The target is a phosphopantetheine-binding protein from Kribbella flavida, or possibly one domain of it.

Target sequence: MEHLQQTWPDAFEETVRSLLPAYPAQQPLPPDASFRSVGLDSLGIMTLVMRLQQRFAVRFPPAVVAIANFETPAAAWRTVSAALDDNS

The site is mostly helical, with nonpolar side chains lying beside exposed backbone groups. Facing it is an antibody Fv, numbered sequentially along each chain.

Starting design: VH: EVQLVQSGPEVKKPGASIKVSCRASGYTFTSHAITWVRQAPGQGLEWMGWIIPRYGTTNSAQKFQGRVTMTTDTSTSTAYMEVRSLRSDDTAVYYCARMSLIFITGSDDAYWGQGTLVTVSS VL: DIVMTQSPLSLPVTLGQPASISCRSSRGILNSDGNNLLNWFQQRPGQSPRRLIHNASNRDSGVPDRFSGSGSRTDFTLKISRVEAEDVGVYYCMQSYAFPITFGQGTKVEIK

Here is the predicted structure of the unmutated complex.
Amino acid sequence: MEHLQQTWPDAFEETVRSLLPAYPAQQPLPPDASFRSVGLDSLGIMTLVMRLQQRFAVRFPPAVVAIANFETPAAAWRTVSAALDDNS
Amino acid sequence: EVQLVQSGPEVKKPGASIKVSCRASGYTFTSHAITWVRQAPGQGLEWMGWIIPRYGTTNSAQKFQGRVTMTTDTSTSTAYMEVRSLRSDDTAVYYCARMSLIFITGSDDAYWGQGTLVTVSS
Amino acid sequence: DIVMTQSPLSLPVTLGQPASISCRSSRGILNSDGNNLLNWFQQRPGQSPRRLIHNASNRDSGVPDRFSGSGSRTDFTLKISRVEAEDVGVYYCMQSYAFPITFGQGTKVEIK
């Protein structure tokens, strides 16, 4: 239980869920499910990138801004984590 | 038929503001971003900014931050771009365009408005 | 900012002959999905721009097949296999890889 709760911080989860208003609040975000499979289109993924940069005060390198790096909750969190490490 | 129809030409004095409209038809307005580009007389194309109507997400070139505001009205399928504190070097044709941008592969065709000439002179 | 540099800036061409326009970016614009985020636009005199090519080599609908794009990372080329009178205008490359989005200076194509 602690491992799942430590996968990503609440700030990340809140940011993701703000773009998925139809996704049930009681249902966990599946770490490896495609955002597109839960209704987030490419423009939504772009918006997620921008909101994550704002919320975590990071800037992603342009090479990193690609669908594959933000396609699932786990991939997006790994990308944010890497950017936080680079800013530290 | 995808169409982007812009407001008509305007003449402004320095220090004034201009709000250019871009009415979209022939597609679901919230399914694509709107890009704003300008072209000074005899010059090349200059990107101003971009808005995603569904999410209200914007990005603009740093030289315009602080004096450009991009908005949309999804009920009328219209994008707006306002430039405040106009200077004579803001004289240009202003275009809206629907096109895929950053990491979104451009499988959809691009469409451009007819352009709006804004002349800033004292 | 990514600087896009076109050459030549002026290209007089003979009808029926090939033409080639070069565009170079100041850094690589190939993303990790393998997409070269390079676009080509045509602007005929007095008209709005029209996109010809997206993702470096993909022709937009209705664009004649005499137009082709090629290149990768930093070096890109637009080719017209046989120039027609309607091809007169200014051609721009544009990168959509990183904000701010930037255009090349333009290449003016004229019939000589």

All structures here, and all verdicts on whether a substitution strengthens, weakens or preserves binding, are computed rather than measured. Each step changes the parent sequence, meaning the best design so far, and is compared with it.

## Step 1: VL p.Phe99Ser

VL Phe99 sits in CDR-L3 and makes no lasting contact with the target. When it comes to p.Phe99Ser, predicted binding gets much better, and the substitution joins the parent sequence.

Serine makes no lasting contact either, so the effect is probably indirect, perhaps letting nearby loops settle. VL Asn31 now touches target Ala63 and hydrogen-bonds to the backbone of target Val65, while VH Phe103 reaches target Ser42. CDR-H2 gives up a contact with target Met50 and a hydrogen bond to target Asp41.

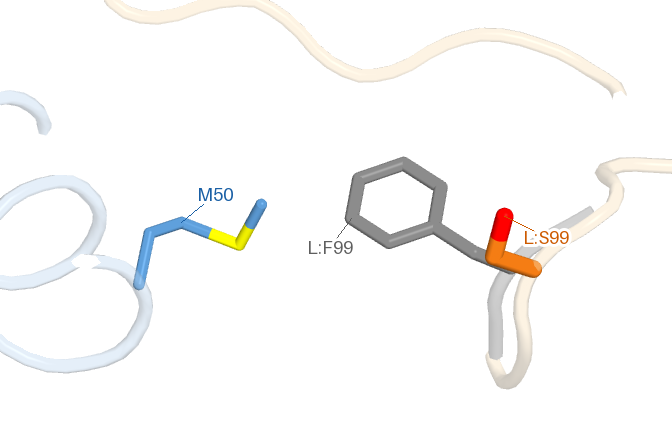
VL p.Phe99Ser, with the old side chain in gray, the new one in orange and target Met50 in blue. Here and below, any dashes link polar atoms that lie close in one sampled model; some don't hold up in repeat predictions, and the text doesn't count them.

## Step 2: VL p.Leu30Asp

VL Leu30, in CDR-L1, only grazes target Ala63. Applied to this binder, p.Leu30Asp is predicted to be detrimental, so leucine stays.

Aspartate finds no stable partner, and neighboring VL Asn31 loses its new contacts, although VH gains some. A charge here may unsettle the loop.

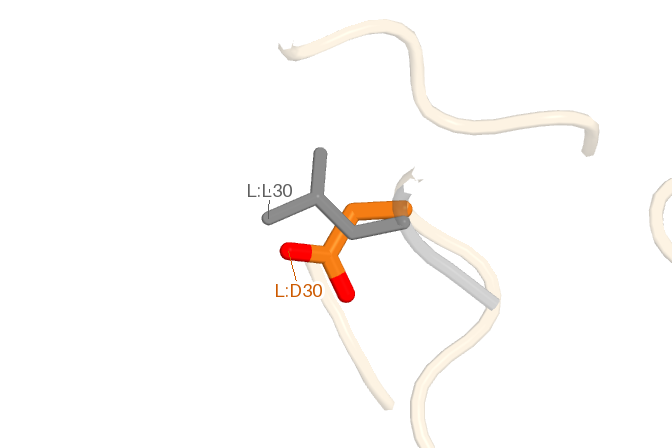
VL p.Leu30Asp, with no target residue close enough to draw.

## Step 3: VH p.Tyr55Arg

VH Tyr55, in CDR-H2, rests against target Leu19, Leu43, Gly44 and Thr47, and its backbone hydrogen-bonds to target Arg51. If p.Tyr55Arg is applied, binding is expected to drop sharply. The parent sequence stands.

The variant cannot be placed reliably on the target. A flexible, charged side chain is probably a poor substitute for a ring on this largely nonpolar patch.

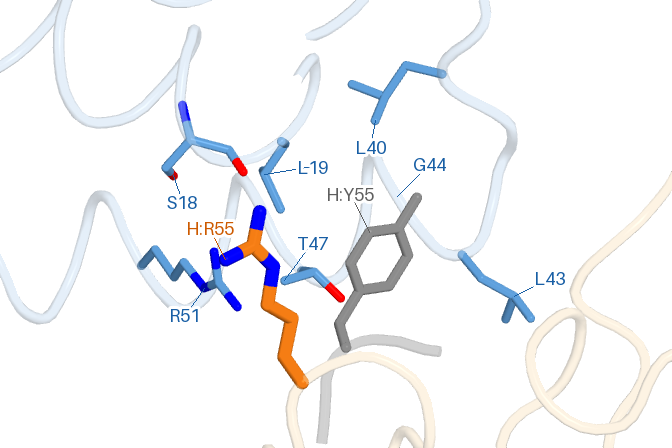
VH p.Tyr55Arg laid onto the parent's pose, near target Leu19, Leu43, Thr47 and Arg51.

## Step 4: VL p.Ser32Asn

VL Ser32, in CDR-L1, hydrogen-bonds to the backbone of target Ala63 through both its backbone and its side chain. With p.Ser32Asn, modelled binding gets better, and the substitution is carried forward.

Asparagine keeps the bond between backbones, leans on target Ala63 and adds a hydrogen bond to target Asn69. Its longer side chain seems to reach a partner that serine cannot.

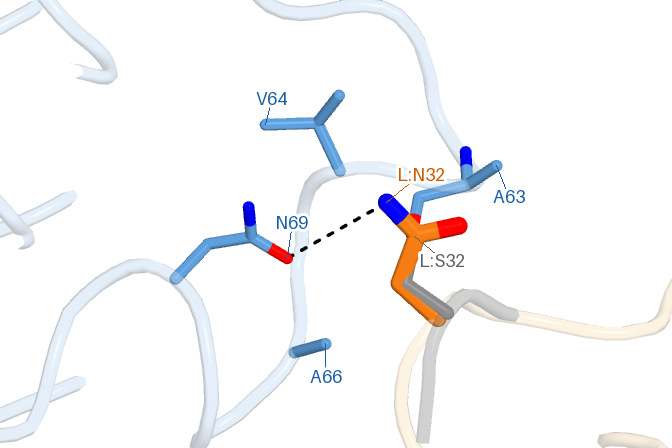
VL p.Ser32Asn beside target Ala63, Val64, Ala66 and Asn69.

## Step 5: VL p.Asn31Ile

VL Asn31, in CDR-L1, touches target Ala63 and hydrogen-bonds to the backbone of target Val65. In this binder, p.Asn31Ile is predicted to be highly detrimental, and it is dropped.

Isoleucine holds no steady contact, and VL Asn32 lets go of target Ala63. The lost hydrogen bond, which a hydrocarbon side chain cannot make, probably helps position the loop.

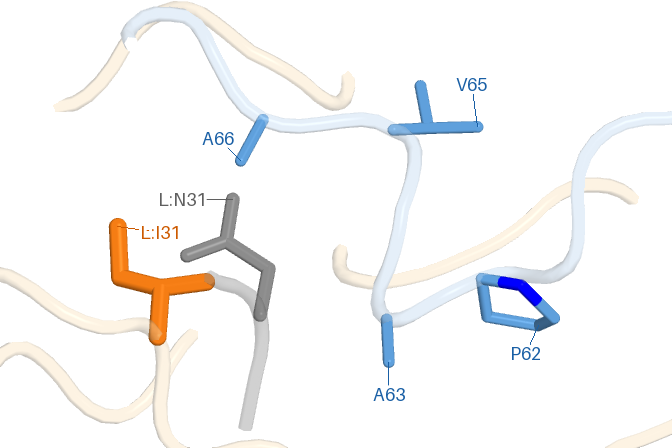
VL p.Asn31Ile beside target Pro62, Ala63, Val65 and Ala66.

## Step 6: VH p.Thr105Tyr

VH Thr105, in CDR-H3, has no consistent target contact. If p.Thr105Tyr is applied, predicted binding stays about flat, and the parent sequence keeps threonine.

Tyrosine does reach target Ser42, but touching this small polar residue apparently adds little.

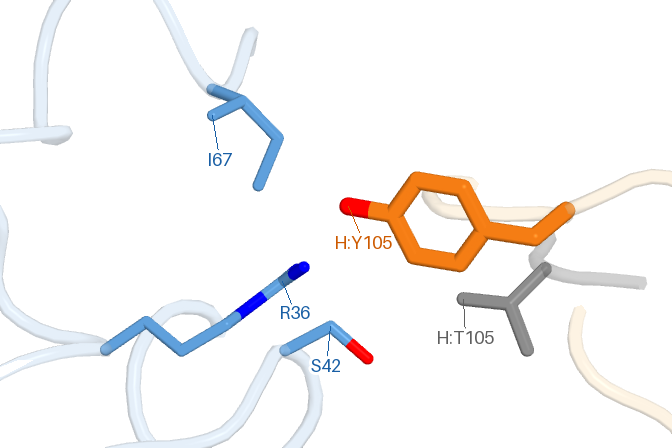
VH p.Thr105Tyr with target Arg36, Ser42 and Ile67.

## Step 7: VH p.Ile52Gly

VH Ile52, in CDR-H2, lies against target Leu43 and Met46. When it comes to p.Ile52Gly, computed binding gets worse, so isoleucine remains.

Glycine merely brushes target Leu43. VH Tyr55 gains a bond to the backbone of target Leu19 but leaves target Leu43, and VH Thr57 loses its hydrogen bond to target Thr47. Isoleucine likely both fills nonpolar space and braces its neighbors.

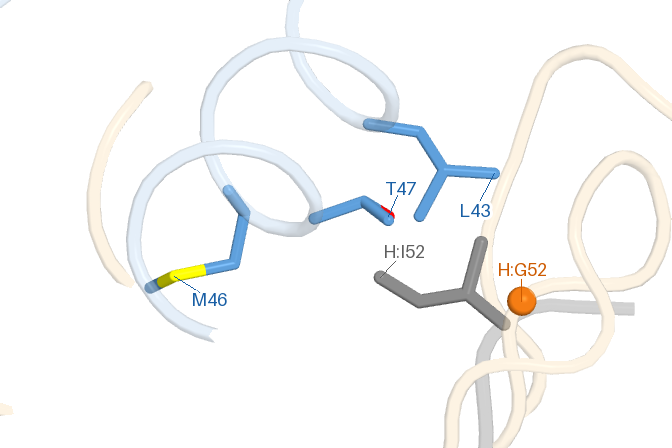
VH p.Ile52Gly with target Leu43, Met46 and Thr47.

## Step 8: VL p.Asn31Leu

VL Asn31 meets target Ala63 and bonds to the backbone of target Val65. Applied here, p.Asn31Leu is predicted to harm binding badly, and it is set aside.

Leucine makes no lasting contact, and VL Asn32 again loses target Ala63, though VH Leu101 picks up target Met46. Since leucine is close to asparagine in shape, the missing amide is the likely cause.

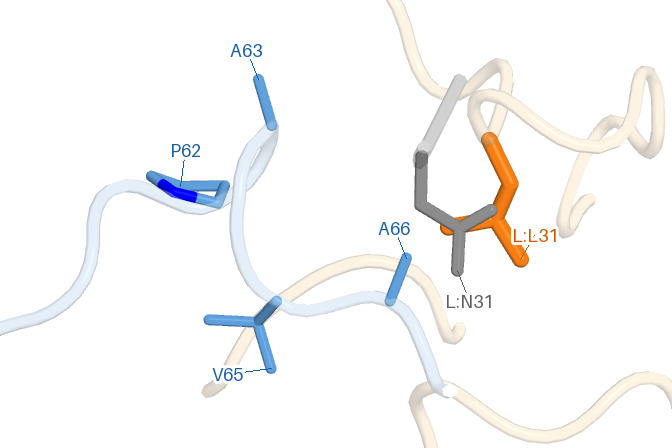
VL p.Asn31Leu near target Pro62, Ala63, Val65 and Ala66.

## Step 9: VH p.Tyr55Gln

VH Tyr55 covers target Leu19, Leu43, Gly44 and Thr47. If p.Tyr55Gln is applied, binding is expected to fall steeply, so tyrosine stays.

No dependable bound arrangement emerges. Glutamine is neutral, which suggests that losing the ring matters even when no charge is introduced.

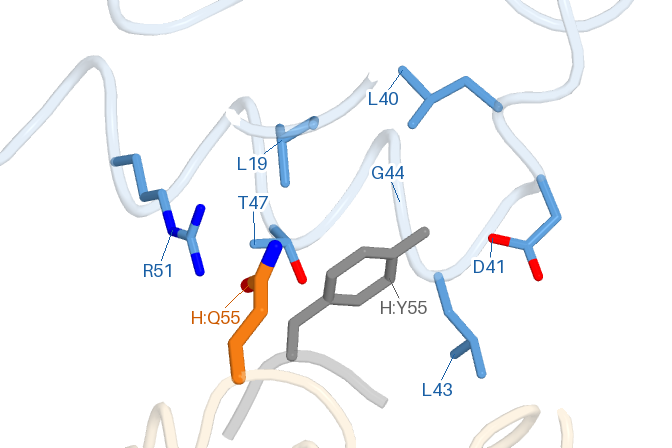
VH p.Tyr55Gln laid onto the parent's pose, near target Leu19, Leu43, Gly44 and Thr47.

## Step 10: VL p.Asp33Phe

VL Asp33, in CDR-L1, touches target Ala66 and Ile67 and hydrogen-bonds to the backbone of target Ile67 and Ala68. With p.Asp33Phe, predicted binding gets much worse, and the parent sequence is unchanged.

How this variant would sit is uncertain. Aspartate is well suited to accepting bonds from backbone NH groups at the start of a helix, and that is probably the role phenylalanine cannot fill.

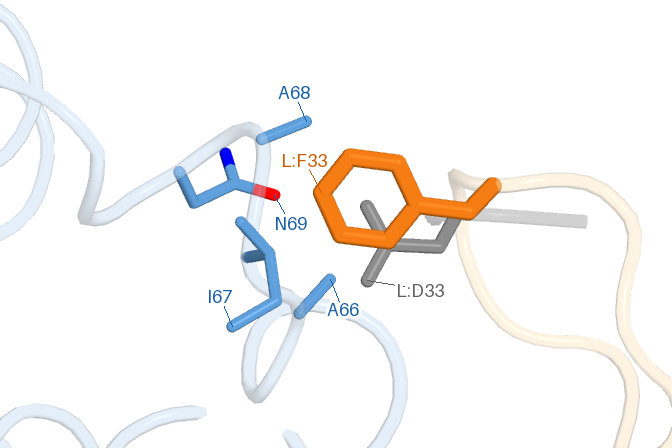
VL p.Asp33Phe laid onto the parent's pose, near target Ala66, Ile67, Ala68 and Asn69.

## Step 11: VL p.Tyr97Arg

VL Tyr97, in CDR-L3, presses against target Pro62 and Ala63 and hydrogen-bonds to the latter's backbone. Applied to this binder, p.Tyr97Arg is predicted to be strongly detrimental, and it is not kept.

Arginine bonds to the backbone of target Pro62, but the ring's packing is gone and VL Asn31 loses its hold on the target. Tyrosine may support CDR-L1 as well as covering the proline.

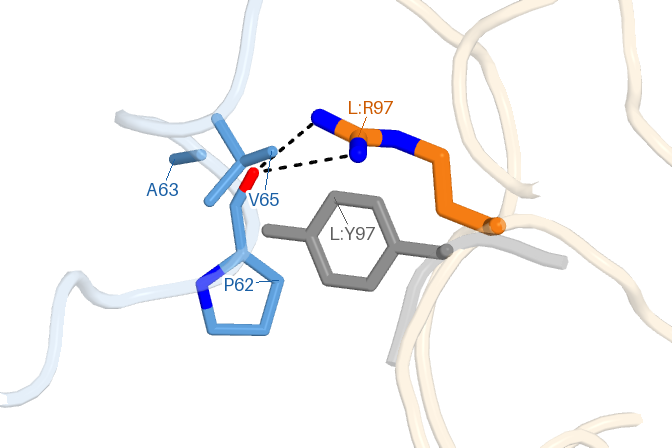
VL p.Tyr97Arg with target Pro62, Ala63 and Val65.

## Step 12: VH p.Tyr55Asn

VH Tyr55 spans the patch around target Leu19, Leu43 and Thr47. If p.Tyr55Asn is applied, modelled binding goes far down, and tyrosine is retained.

Asparagine hydrogen-bonds to target Thr47, while VH Thr57 loses its contacts with that residue. A polar bond apparently cannot replace the ring's broad packing.

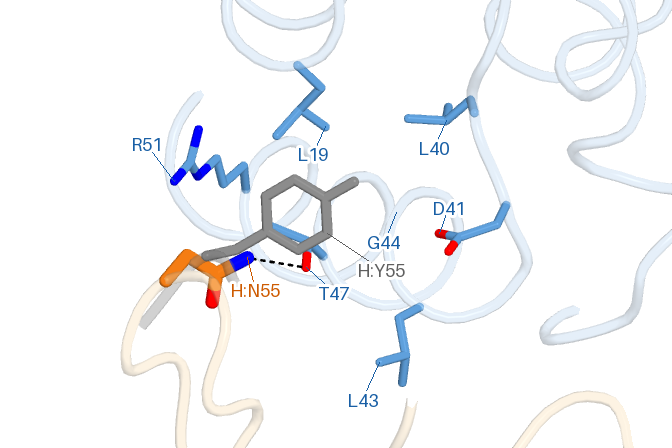
VH p.Tyr55Asn near target Leu19, Leu43, Gly44 and Thr47.

## Step 13: VL p.Ile101Tyr

VL Ile101, in CDR-L3, makes no persistent target contact. When it comes to p.Ile101Tyr, predicted binding gets better, and the substitution enters the parent sequence.

Tyrosine does not engage the target either, so the contacts leave this gain unexplained.

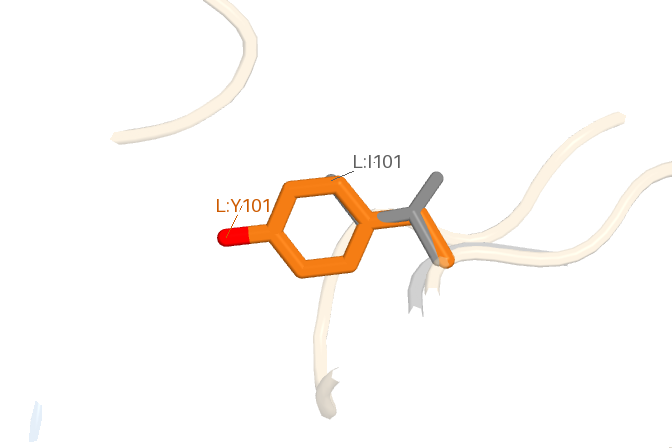
VL p.Ile101Tyr, with no target residue near enough to show.

## Step 14: VL p.Asp33Tyr

VL Asp33 sits against target Ala66 and Ile67, bonding to the backbone of target Ile67 and Ala68. In this binder, p.Asp33Tyr is predicted to be very damaging, so aspartate stays.

Tyrosine rests on target Ala66 and Ala68 but makes neither hydrogen bond. As with phenylalanine, aromatic bulk seems a poor trade for the carboxylate.

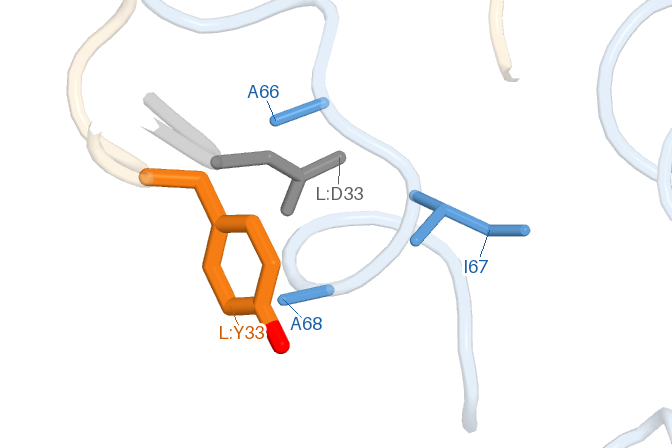
VL p.Asp33Tyr beside target Ala66, Ile67 and Ala68.

## Step 15: VL p.Leu30Val

VL Leu30 lightly brushes target Ala63. If p.Leu30Val is applied, binding is expected to stay roughly level, and the parent sequence keeps leucine.

Valine makes the same glancing contact. Set beside the aspartate result, this suggests that nonpolar character matters more here than exact size.

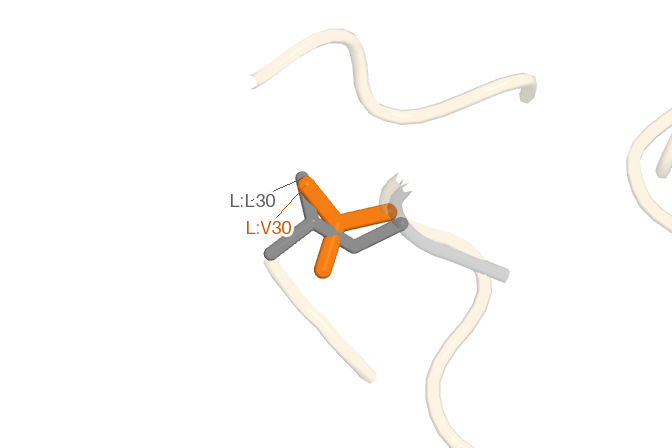
VL p.Leu30Val, with no target residue within drawing distance.

## Step 16: VL p.Asn31Met

VL Asn31 contacts target Ala63 and hydrogen-bonds to the backbone of target Val65. With p.Asn31Met, computed binding gets much worse, and asparagine stays.

Methionine spreads across target Pro62, Ala63, Val65 and Ala66, but without the hydrogen bond. VL Asn32 also loses target Asn69, and VL Asp33 loses target Ile67. Extra packing apparently cannot pay for disrupting the loop's polar network.

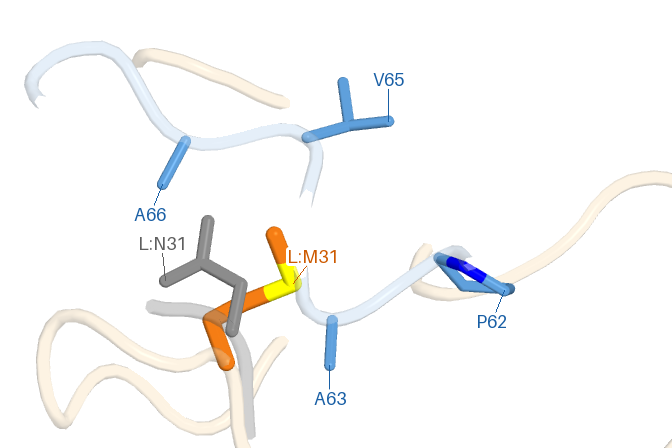
VL p.Asn31Met with target Pro62, Ala63, Val65 and Ala66.

## The resulting design

The best design carries VL p.Ser32Asn/p.Phe99Ser/p.Ile101Tyr, with VH unchanged. It is predicted to bind far better than the start, through a confidently modelled interface.

Final design: VH: EVQLVQSGPEVKKPGASIKVSCRASGYTFTSHAITWVRQAPGQGLEWMGWIIPRYGTTNSAQKFQGRVTMTTDTSTSTAYMEVRSLRSDDTAVYYCARMSLIFITGSDDAYWGQGTLVTVSS VL: DIVMTQSPLSLPVTLGQPASISCRSSRGILNNDGNNLLNWFQQRPGQSPRRLIHNASNRDSGVPDRFSGSGSRTDFTLKISRVEAEDVGVYYCMQSYASPYTFGQGTKVEIK

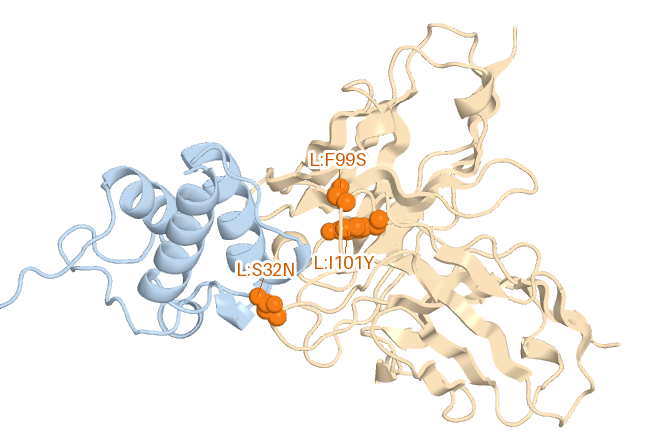
The final complex, with the target pale blue, the binder pale orange and VL p.Ser32Asn/p.Phe99Ser/p.Ile101Tyr as orange spheres.

## What this target wants

The predictions favor broad nonpolar cover around target Leu19, Leu43 and Met46, supplied by the ring of VH Tyr55 and the aliphatic bulk of VH Ile52. VH Ile102 and Phe103 bridge target Met46 and Val65, though neither was varied.

Along target Pro62 to Asn69, they favor well-placed hydrogen bonds, mostly to backbone: amides at VL 31 and 32, a carboxylate at VL 33 and tyrosine at VL 97. Away from direct contact, they prefer serine at VL 99 and tyrosine at VL 101.

They argue against nonpolar replacements at VL 31, aromatics at VL 33, aspartate at VL 30, glycine at VH 52, and trading the rings of VH Tyr55 or VL Tyr97 for flexible polar or charged side chains.